Client: What is the starting design, and how does it sit?

The target is the transcriptional regulator MraZ, from unclassified Deltaproteobacteria: MPSGRVPKSTGASVRGGENRELGSFMFRGTFEHTLDAKGRISVPRKYREELTEGSEQEVMLTRGLHRCLVLYPMARWAEFEERILTRSQFDLQVIRAKRIFVAGATECPLDGQGRILCPPSMRQYAKLDKDVVWVGQLDTIELWSAEEWERVREAALESSDAEMTFDDTFSAALAQLGL

The starting 65-residue minibinder is: DDDDLDRDEFLDLAEFLFDLFFEENPRARKAKKAVFDFFKSYGGSPDRAYYAMRRFMVALKLALR

In silico complex, binder last:
């Protein structure tokens, strides 16, 4: 039984695993964690499981658009860099994107306990303190100070009129995508 | 260098990133004007614009998969 089943089982597992690895990462949810005195932060178990299935042992850490950090699986970072390189390197937005996202990008290996070391400059940029929040963004992950995350969420809480307008416009945009 | 984006700079860069990742999708191109016209009229602080944009980007990623 062992030899005959191993080849078939191995083949099926490889095929299924290859499809998952070629498809994409799906990081979801919000997780509250803490930064230790050395700047280490545990990556949520669900995200580590996703990274392990993609054979990722490190992430690329960079600045977000607004007061957060973004973690990319290395495969997703390579795609981002490739797309940047297809553009005119004299385009103002390309120059800005490289300055903001690429210049400070830092490879962060996950240690044996599933933690990354966040560089001091990144901690300063995102105002990271003891309490941090991981926020899934499907193909990437955001890292926020808990205080900055709450500020952004509170700023989004508007009168019912503002929320209603956002939902209507959002629904219209989705309808144009065939949803 | 000043890495804090004002609202207009944030929206310009966000539109560039939208094009970078979605320009090859005809449905996303078709919807782009409505999406970014909304964000430009949405108003408020950079914090509000950022939160709204991330909600749209997540929904778009789901819709285009």
């Amino acid at each position: 039984m062992p030899s005959g089943r191993v080849p078939k089982s191995t083949g099926a597992s490889v095929r299924g695993g290859e499809n998952r690895e070629l498809g994409s990462f799906m990081f979801r949810g919000t997780f509250e964690h803490t930064l230790d005195a050395k700047g280490r932060i545990s990556v949520p178990r669900k995200y580590r499981e996703e990274l392990t299935e993609g054979s990722e042992q490190e992430v690329m850490l960079t600045r977000g658009l607004h007061r957060c950090l973004v973690l990319y699986p290395m495969a997703r970072w390579a795609e981002f860099e490739e797309r940047i390189l297809t553009r005119s390197q004299f385009d103002l937005q390309v120059i800005r994107a490289k300055r903001i996202f690429v210049a400070g990008a830092t490879e962060c290996p996950l240690d044996g306990q599933g933690r990354i070391l966040c560089p001091p400059s990144m901690r300063q940029y995102a105002k990271l303190d003891k309490d941090v929040v991981w926020v899934g963004q499907l193909d990437t992950i955001e890292l926020w100070s808990a205080e900055e995350w709450e500020r952004v969420r509170e700023a989004a809480l508007e009168s019912s009129d503002a929320e209603m307008t956002f939902d209507d416009t959002f629904s219209a945009a989705l309808a144009q995508l065939g949803l | 260098d000043d890495d804090d984006l004002d609202r207009d700079e944030f929206l310009d860069l966000a539109e560039f990133l939208f094009d970078l990742f979605f320009e090859e999708n005809p449905r996303a191109r078709k919807a782009k004007k409505a999406v970014f016209d909304f964000f430009k009229s949405y108003g408020g602080s950079p914090d509000r614009a950022y939160y709204a944009m991330r909600r749209f980007m997540v929904a778009l990623k789901l819709a285009l998969r």

Consultant: It has three helices. The first lays leucines and phenylalanines against target Leu65, Phe80, Ile84 and Phe101. The second follows target Phe166 to Leu177, and the third reaches target Leu138, Glu142 and Trp149. All structures and binding outcomes here are computed estimates, not measurements.

Client: If the binder's alanine 34 is mutated to isoleucine, does binding suffer?

Consultant: No, it is predicted to hold steady. Ala34 only grazes target Thr169, while isoleucine reaches target Ala172, Ala173 and Gln176. The extra packing brings no clear benefit, so the starting design remains the best design so far.

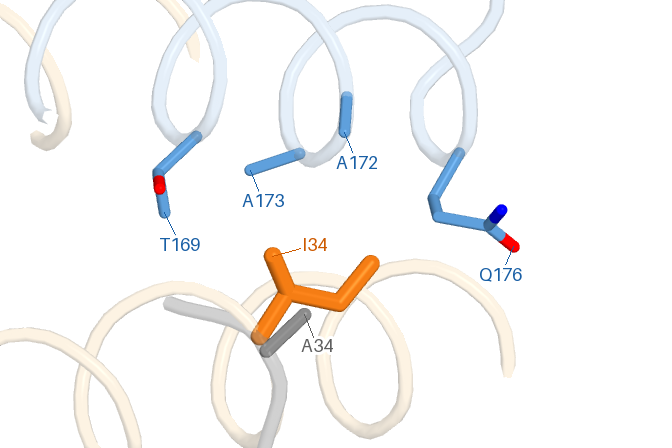
Alanine 34 to isoleucine near target Thr169, Ala172, Ala173 and Gln176, with the old side chain gray, the new one orange and target residues blue. Dashes in these pictures mark polar contacts in a single prediction; the text counts only contacts that most of the models share.

Client: What's the verdict on aspartate 1 to glutamate, phenylalanine 16 to tyrosine and alanine 59 to methionine?

Consultant: Unfavorable: weaker predicted binding, so they are dropped. Phe16 rests against target Ile84, Gln93, Val94 and Ala97, but tyrosine keeps only Gln93 and Val94. Its hydroxyl may suit this largely nonpolar patch poorly, though the trial cannot separate the mutations. Neither Glu1 nor Met59 holds a contact.

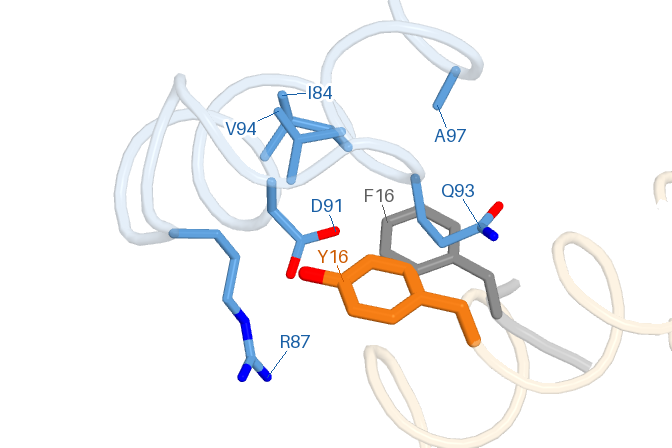
Phenylalanine 16 to tyrosine, with target Ile84, Gln93, Val94 and Ala97.

Client: Does the valine 58 to asparagine variant lose affinity?

Consultant: No, modelled affinity is preserved. Both side chains lie against target Leu138, so this spot appears to tolerate a small polar residue. With nothing gained, valine stays.

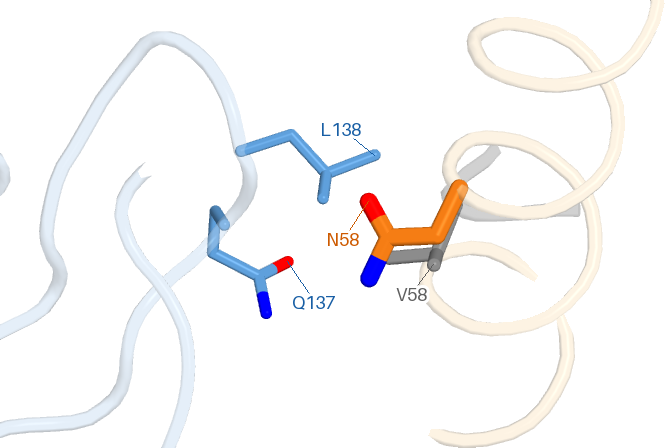
Valine 58 to asparagine beside target Gln137 and Leu138.

Client: Do leucine 5 to methionine, phenylalanine 16 to tyrosine and glutamate 24 to phenylalanine make a better or worse binder?

Consultant: A far worse one by prediction, and it is discarded. The original residues supply packing against target Ile100, cover for the target's Ile84 patch and a salt bridge to target Arg83, which phenylalanine cannot form. The variant has no reliable placement, so its contacts cannot be interpreted.

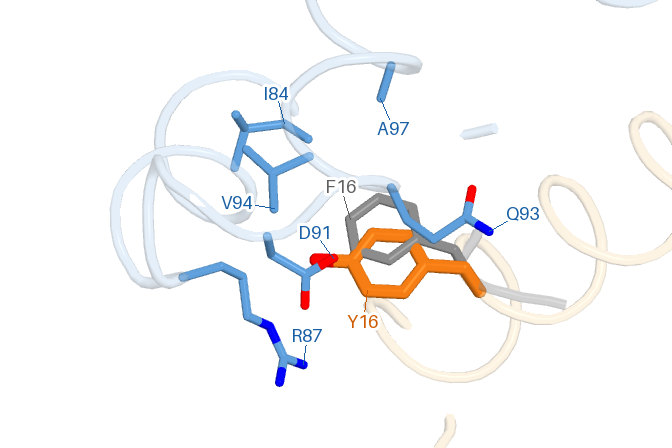
Phenylalanine 16 to tyrosine, shown with target Ile84, Arg87, Gln93 and Val94.

Client: What's the likely effect of leucine 5 to isoleucine, glutamate 24 to glutamine and arginine 55 to isoleucine?

Consultant: A predicted loss in binding, so none is kept. Ile5 only brushes target Ile100, and neutral Gln24 gives up the bridge to target Arg83. Those losses plausibly outweigh Ile55's firmer contact with target Phe170.

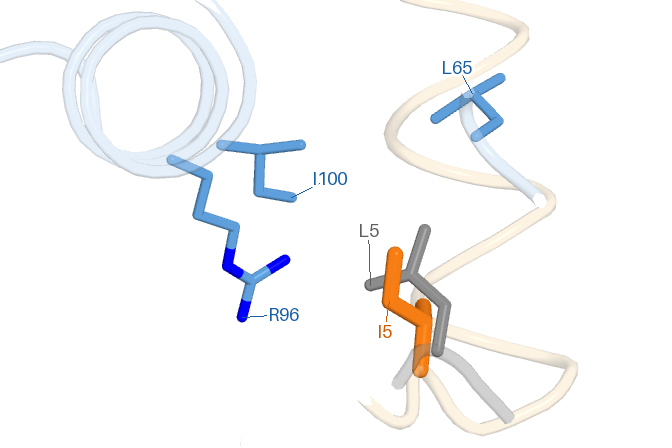
Leucine 5 to isoleucine near target Leu65, Arg96 and Ile100.

Client: With arginine 27 to lysine, methionine 57 to arginine and leucine 60 to valine, is the binder stronger or weaker?

Consultant: Stronger, by prediction, and it becomes the best design so far. The contacts don't explain why. Lys27 loses arginine's hydrogen bond to the backbone of target Leu177, Val60 withdraws from that leucine, and position 57 has no lasting contact before or after. Elsewhere, binder Tyr42 gains a hydrogen bond to target Glu163.

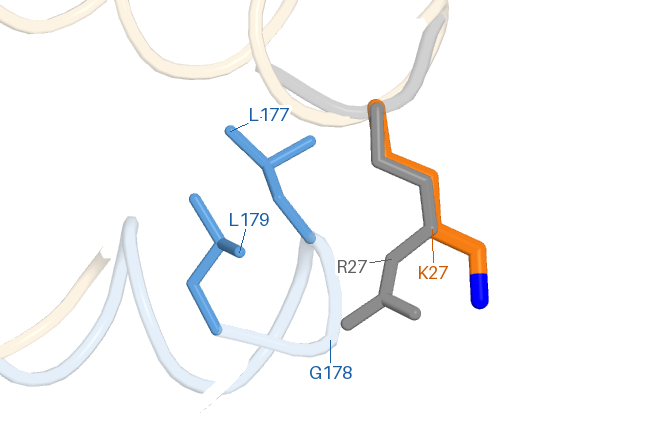
Arginine 27 to lysine beside target Leu177, Gly178 and Leu179.

Client: Would arginine 48 to alanine hurt binding?

Consultant: No, it is expected to stay level. Alanine trades a salt bridge with target Glu163 for contact with target Ala155, suggesting that the bridge is dispensable. Arginine is retained.

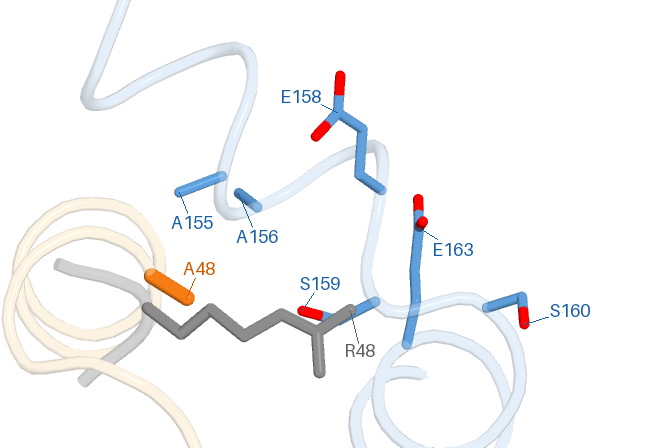
Arginine 48 to alanine near target Ala155, Ala156 and Glu163.

Client: What's the verdict on leucine 17 to isoleucine, aspartate 19 to histidine and leucine 20 to methionine?

Consultant: Very unfavorable: much weaker predicted binding, and all are rejected. Ile17 keeps target Phe101 but loses Phe80, and position 19 loses its backbone hydrogen bond to target Arg87. Met20 retains leucine's partners, while binder Phe16 slips off target Ile84. The first helix may need precise side-chain shapes as well as hydrophobicity.

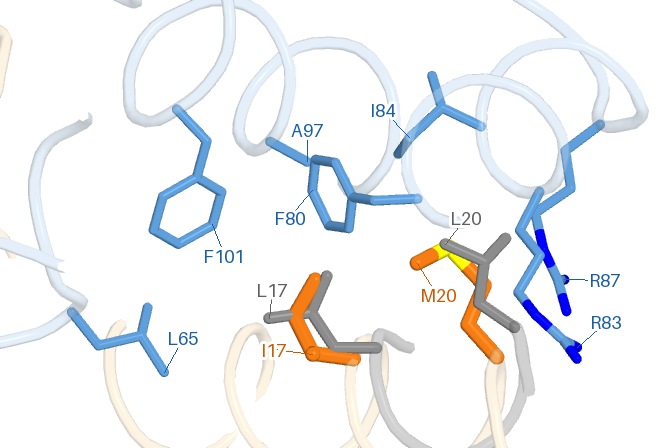
Leucine 20 to methionine and leucine 17 to isoleucine, with target Phe80, Arg83, Ile84 and Phe101.

Client: Do phenylalanine 22 to tryptophan, phenylalanine 38 to tyrosine and alanine 63 to leucine cost affinity?

Consultant: No, computed affinity is about the same, and they are not adopted. Position 22 stays out of steady contact. Tyr38 keeps target Phe166, adds Thr165 and Thr169, and hydrogen bonds to the target's Ala162 backbone. Leu63 touches target Leu177 as well as Leu179. Again, extra contacts here bring no evident reward.

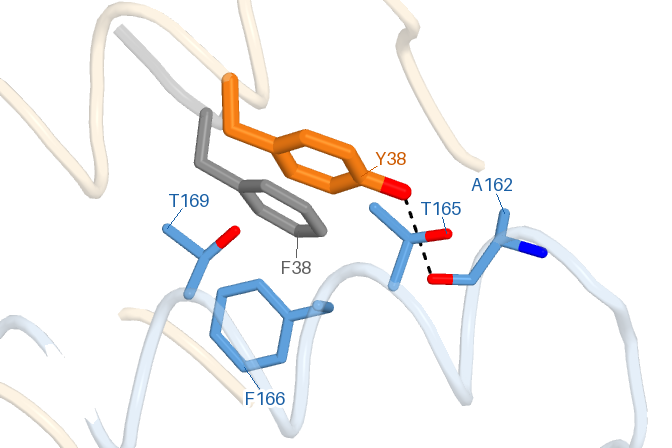
Phenylalanine 38 to tyrosine beside target Ala162, Thr165, Phe166 and Thr169.

Client: Does phenylalanine 21 to glutamate give a better or worse binder?

Consultant: A better one in the predictions, making it the best design so far. Position 21 gives up packing against target Glu79, Phe80 and Arg83, and the new carboxylate sits near the target's similarly charged Asp139. However, binder Arg57 now forms a salt bridge with Asp139 and a hydrogen bond to the target's Gln137 backbone. The gain may come indirectly, through that rearrangement.

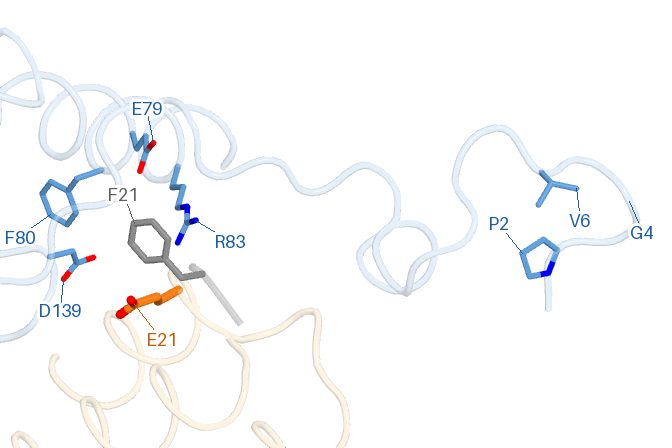
Phenylalanine 21 to glutamate among target Glu79, Phe80, Arg83 and Asp139.

Client: What should I expect from aspartate 12 to asparagine, proline 46 to isoleucine and arginine 55 to glutamate?

Consultant: A predicted gain, and all three join the best design so far. Position 12 still just skims target Gln93, and Glu55 loosens the contact with target Phe170. Ile46 settles against target His66, which proline hardly reached. That packing may help, but no mutation is tested alone.

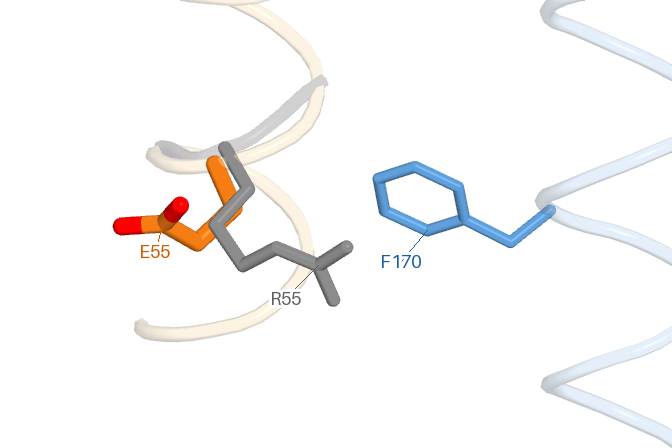
Arginine 55 to glutamate beside target Phe170.

Client: Is the variant with glutamate 9 to tryptophan, glutamate 21 to lysine and alanine 34 to glutamate stronger or weaker?

Consultant: Weaker, as modelled, so it is set aside. In the best design so far, Glu9 pairs with target Arg96 and Glu21 with target Arg76. Trp9 instead lies on target Ile100, which binder Leu5 loses, and Lys21 switches to target Asp139. Glu34 hydrogen bonds to target Gln176. The new contacts may not repay the lost arginine pairings.

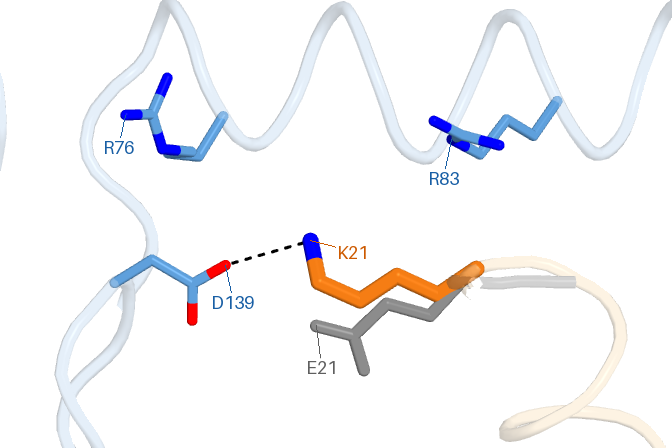
Glutamate 21 to lysine near target Arg76, Arg83 and Asp139.

Client: Does binding suffer with alanine 52 to arginine, alanine 59 to lysine and lysine 61 to methionine?

Consultant: No, the prediction is about level, so these are not carried forward. Arg52 adds a salt bridge to target Glu163, and Lys59 keeps alanine's contact with target Leu174. Met61 stays on target Leu138, shedding both the bridge to target Asp139 and a like-charge encounter with target Arg76. Gains and losses may cancel.

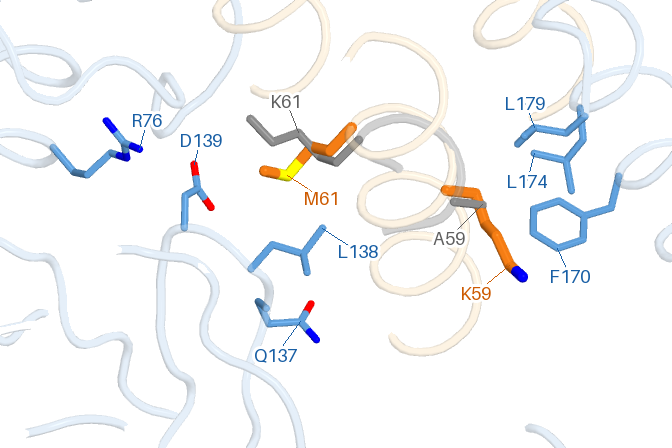
Lysine 61 to methionine and alanine 59 to lysine, with target Arg76, Leu138, Asp139 and Leu174.

Client: What's the verdict on leucine 20 to methionine alone?

Consultant: Very unfavorable: far weaker predicted binding, so leucine stays. Leu20 nestles among target Phe80, Arg83, Ile84 and Arg87, with a backbone hydrogen bond to Arg83. Methionine holds none of these, the binder shifts, and its Phe16 and Leu17 lose target Ile84 and Phe80. Leucine's compact, branched shape probably anchors the helix.

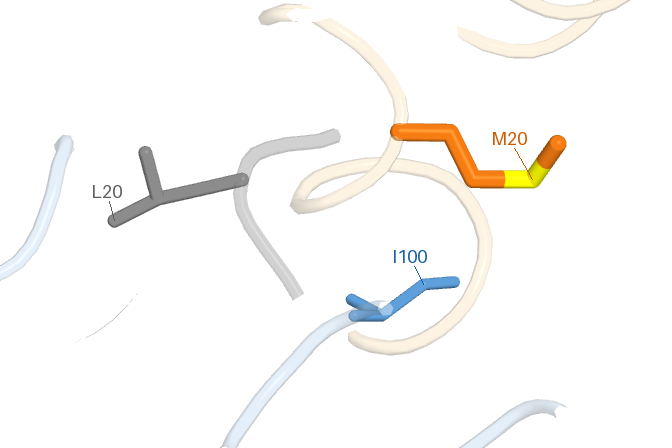
Leucine 20 to methionine with target Ile100, the old binder overlaid on the new pose.

Client: Do leucine 17 to alanine, leucine 20 to alanine and arginine 48 to histidine lose affinity?

Consultant: Yes, a large loss is predicted, and they are dropped. Ala17 keeps only target Phe101, and Ala20 only target Arg83, so neither covers target Phe80. His48 loses the bridge to target Glu163, but alanine there was tolerated, which points toward the missing leucines.

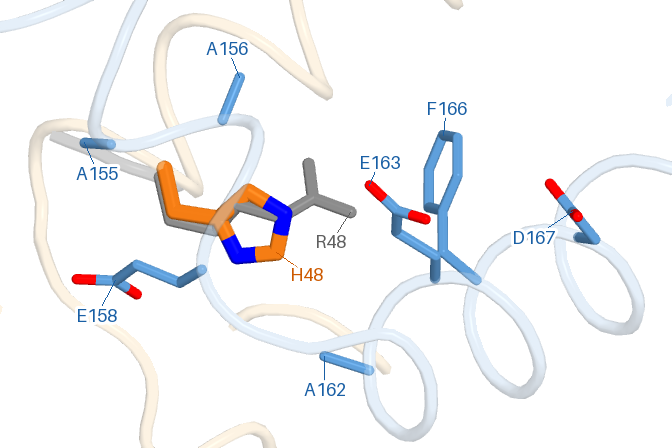
Arginine 48 to histidine near target Ala156 and Glu163.

Client: Does glutamate 23 to proline make a better or worse binder?

Consultant: Neither; predicted binding stays comparable, and glutamate is kept. Proline gives up salt bridges to target Arg83 and Arg87, so these loop contacts seem to contribute little.

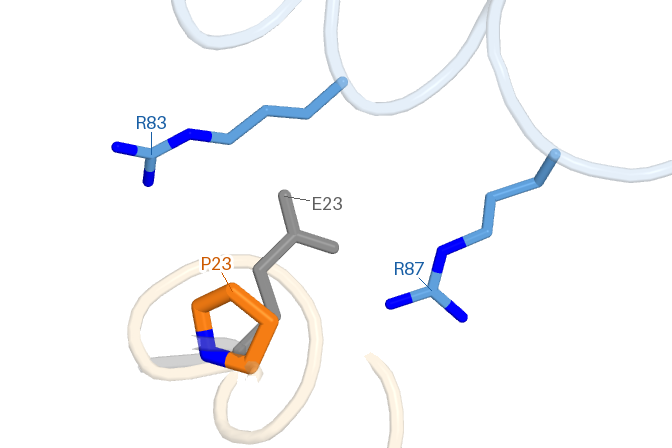
Glutamate 23 to proline beside target Arg83 and Arg87.

Client: Which design is best overall?

Consultant: The one carrying Asn12, Glu21, Lys27, Ile46, Glu55, Arg57 and Val60. It is predicted to bind far better than the start, with a confidently modelled interface.

Its sequence is: DDDDLDRDEFLNLAEFLFDLEFEENPKARKAKKAVFDFFKSYGGSIDRAYYAMREFRVAVKLALR

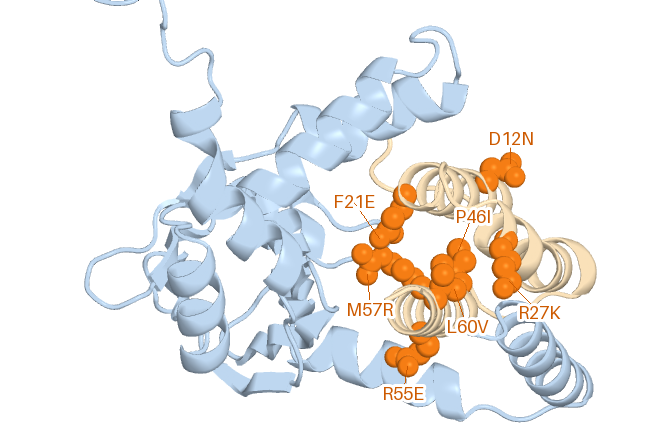
The final complex, with the target pale blue, the binder pale orange and side chains that differ from the start as orange spheres.

Client: What does this target want from a binder?

Consultant: The predictions favor close hydrophobic packing from the first helix. The clearest case is binder Leu20 against target Phe80 and Ile84, where even methionine is costly. Combined mutations also suggest keeping binder Leu5, Phe16 and Leu17 rather than shrinking or reshaping them.

Around that core, they favor binder glutamates at 9, 21 and 24, facing target Arg96, Arg76 and Arg83, although only position 21 is tested alone. Removing those charges accompanies predicted losses, whereas the bridges from binder positions 23 and 48 look optional.

On the binder's third helix, the favored design sets Ile46 against target His66 and Arg57 against target Asp139. Its Tyr50, Tyr51 and Arg54 make extensive but untested contacts around target Glu142 and Trp149. Avoid relying on extra bulk at binder positions 34, 38 or 63, where more contact brings no predicted gain.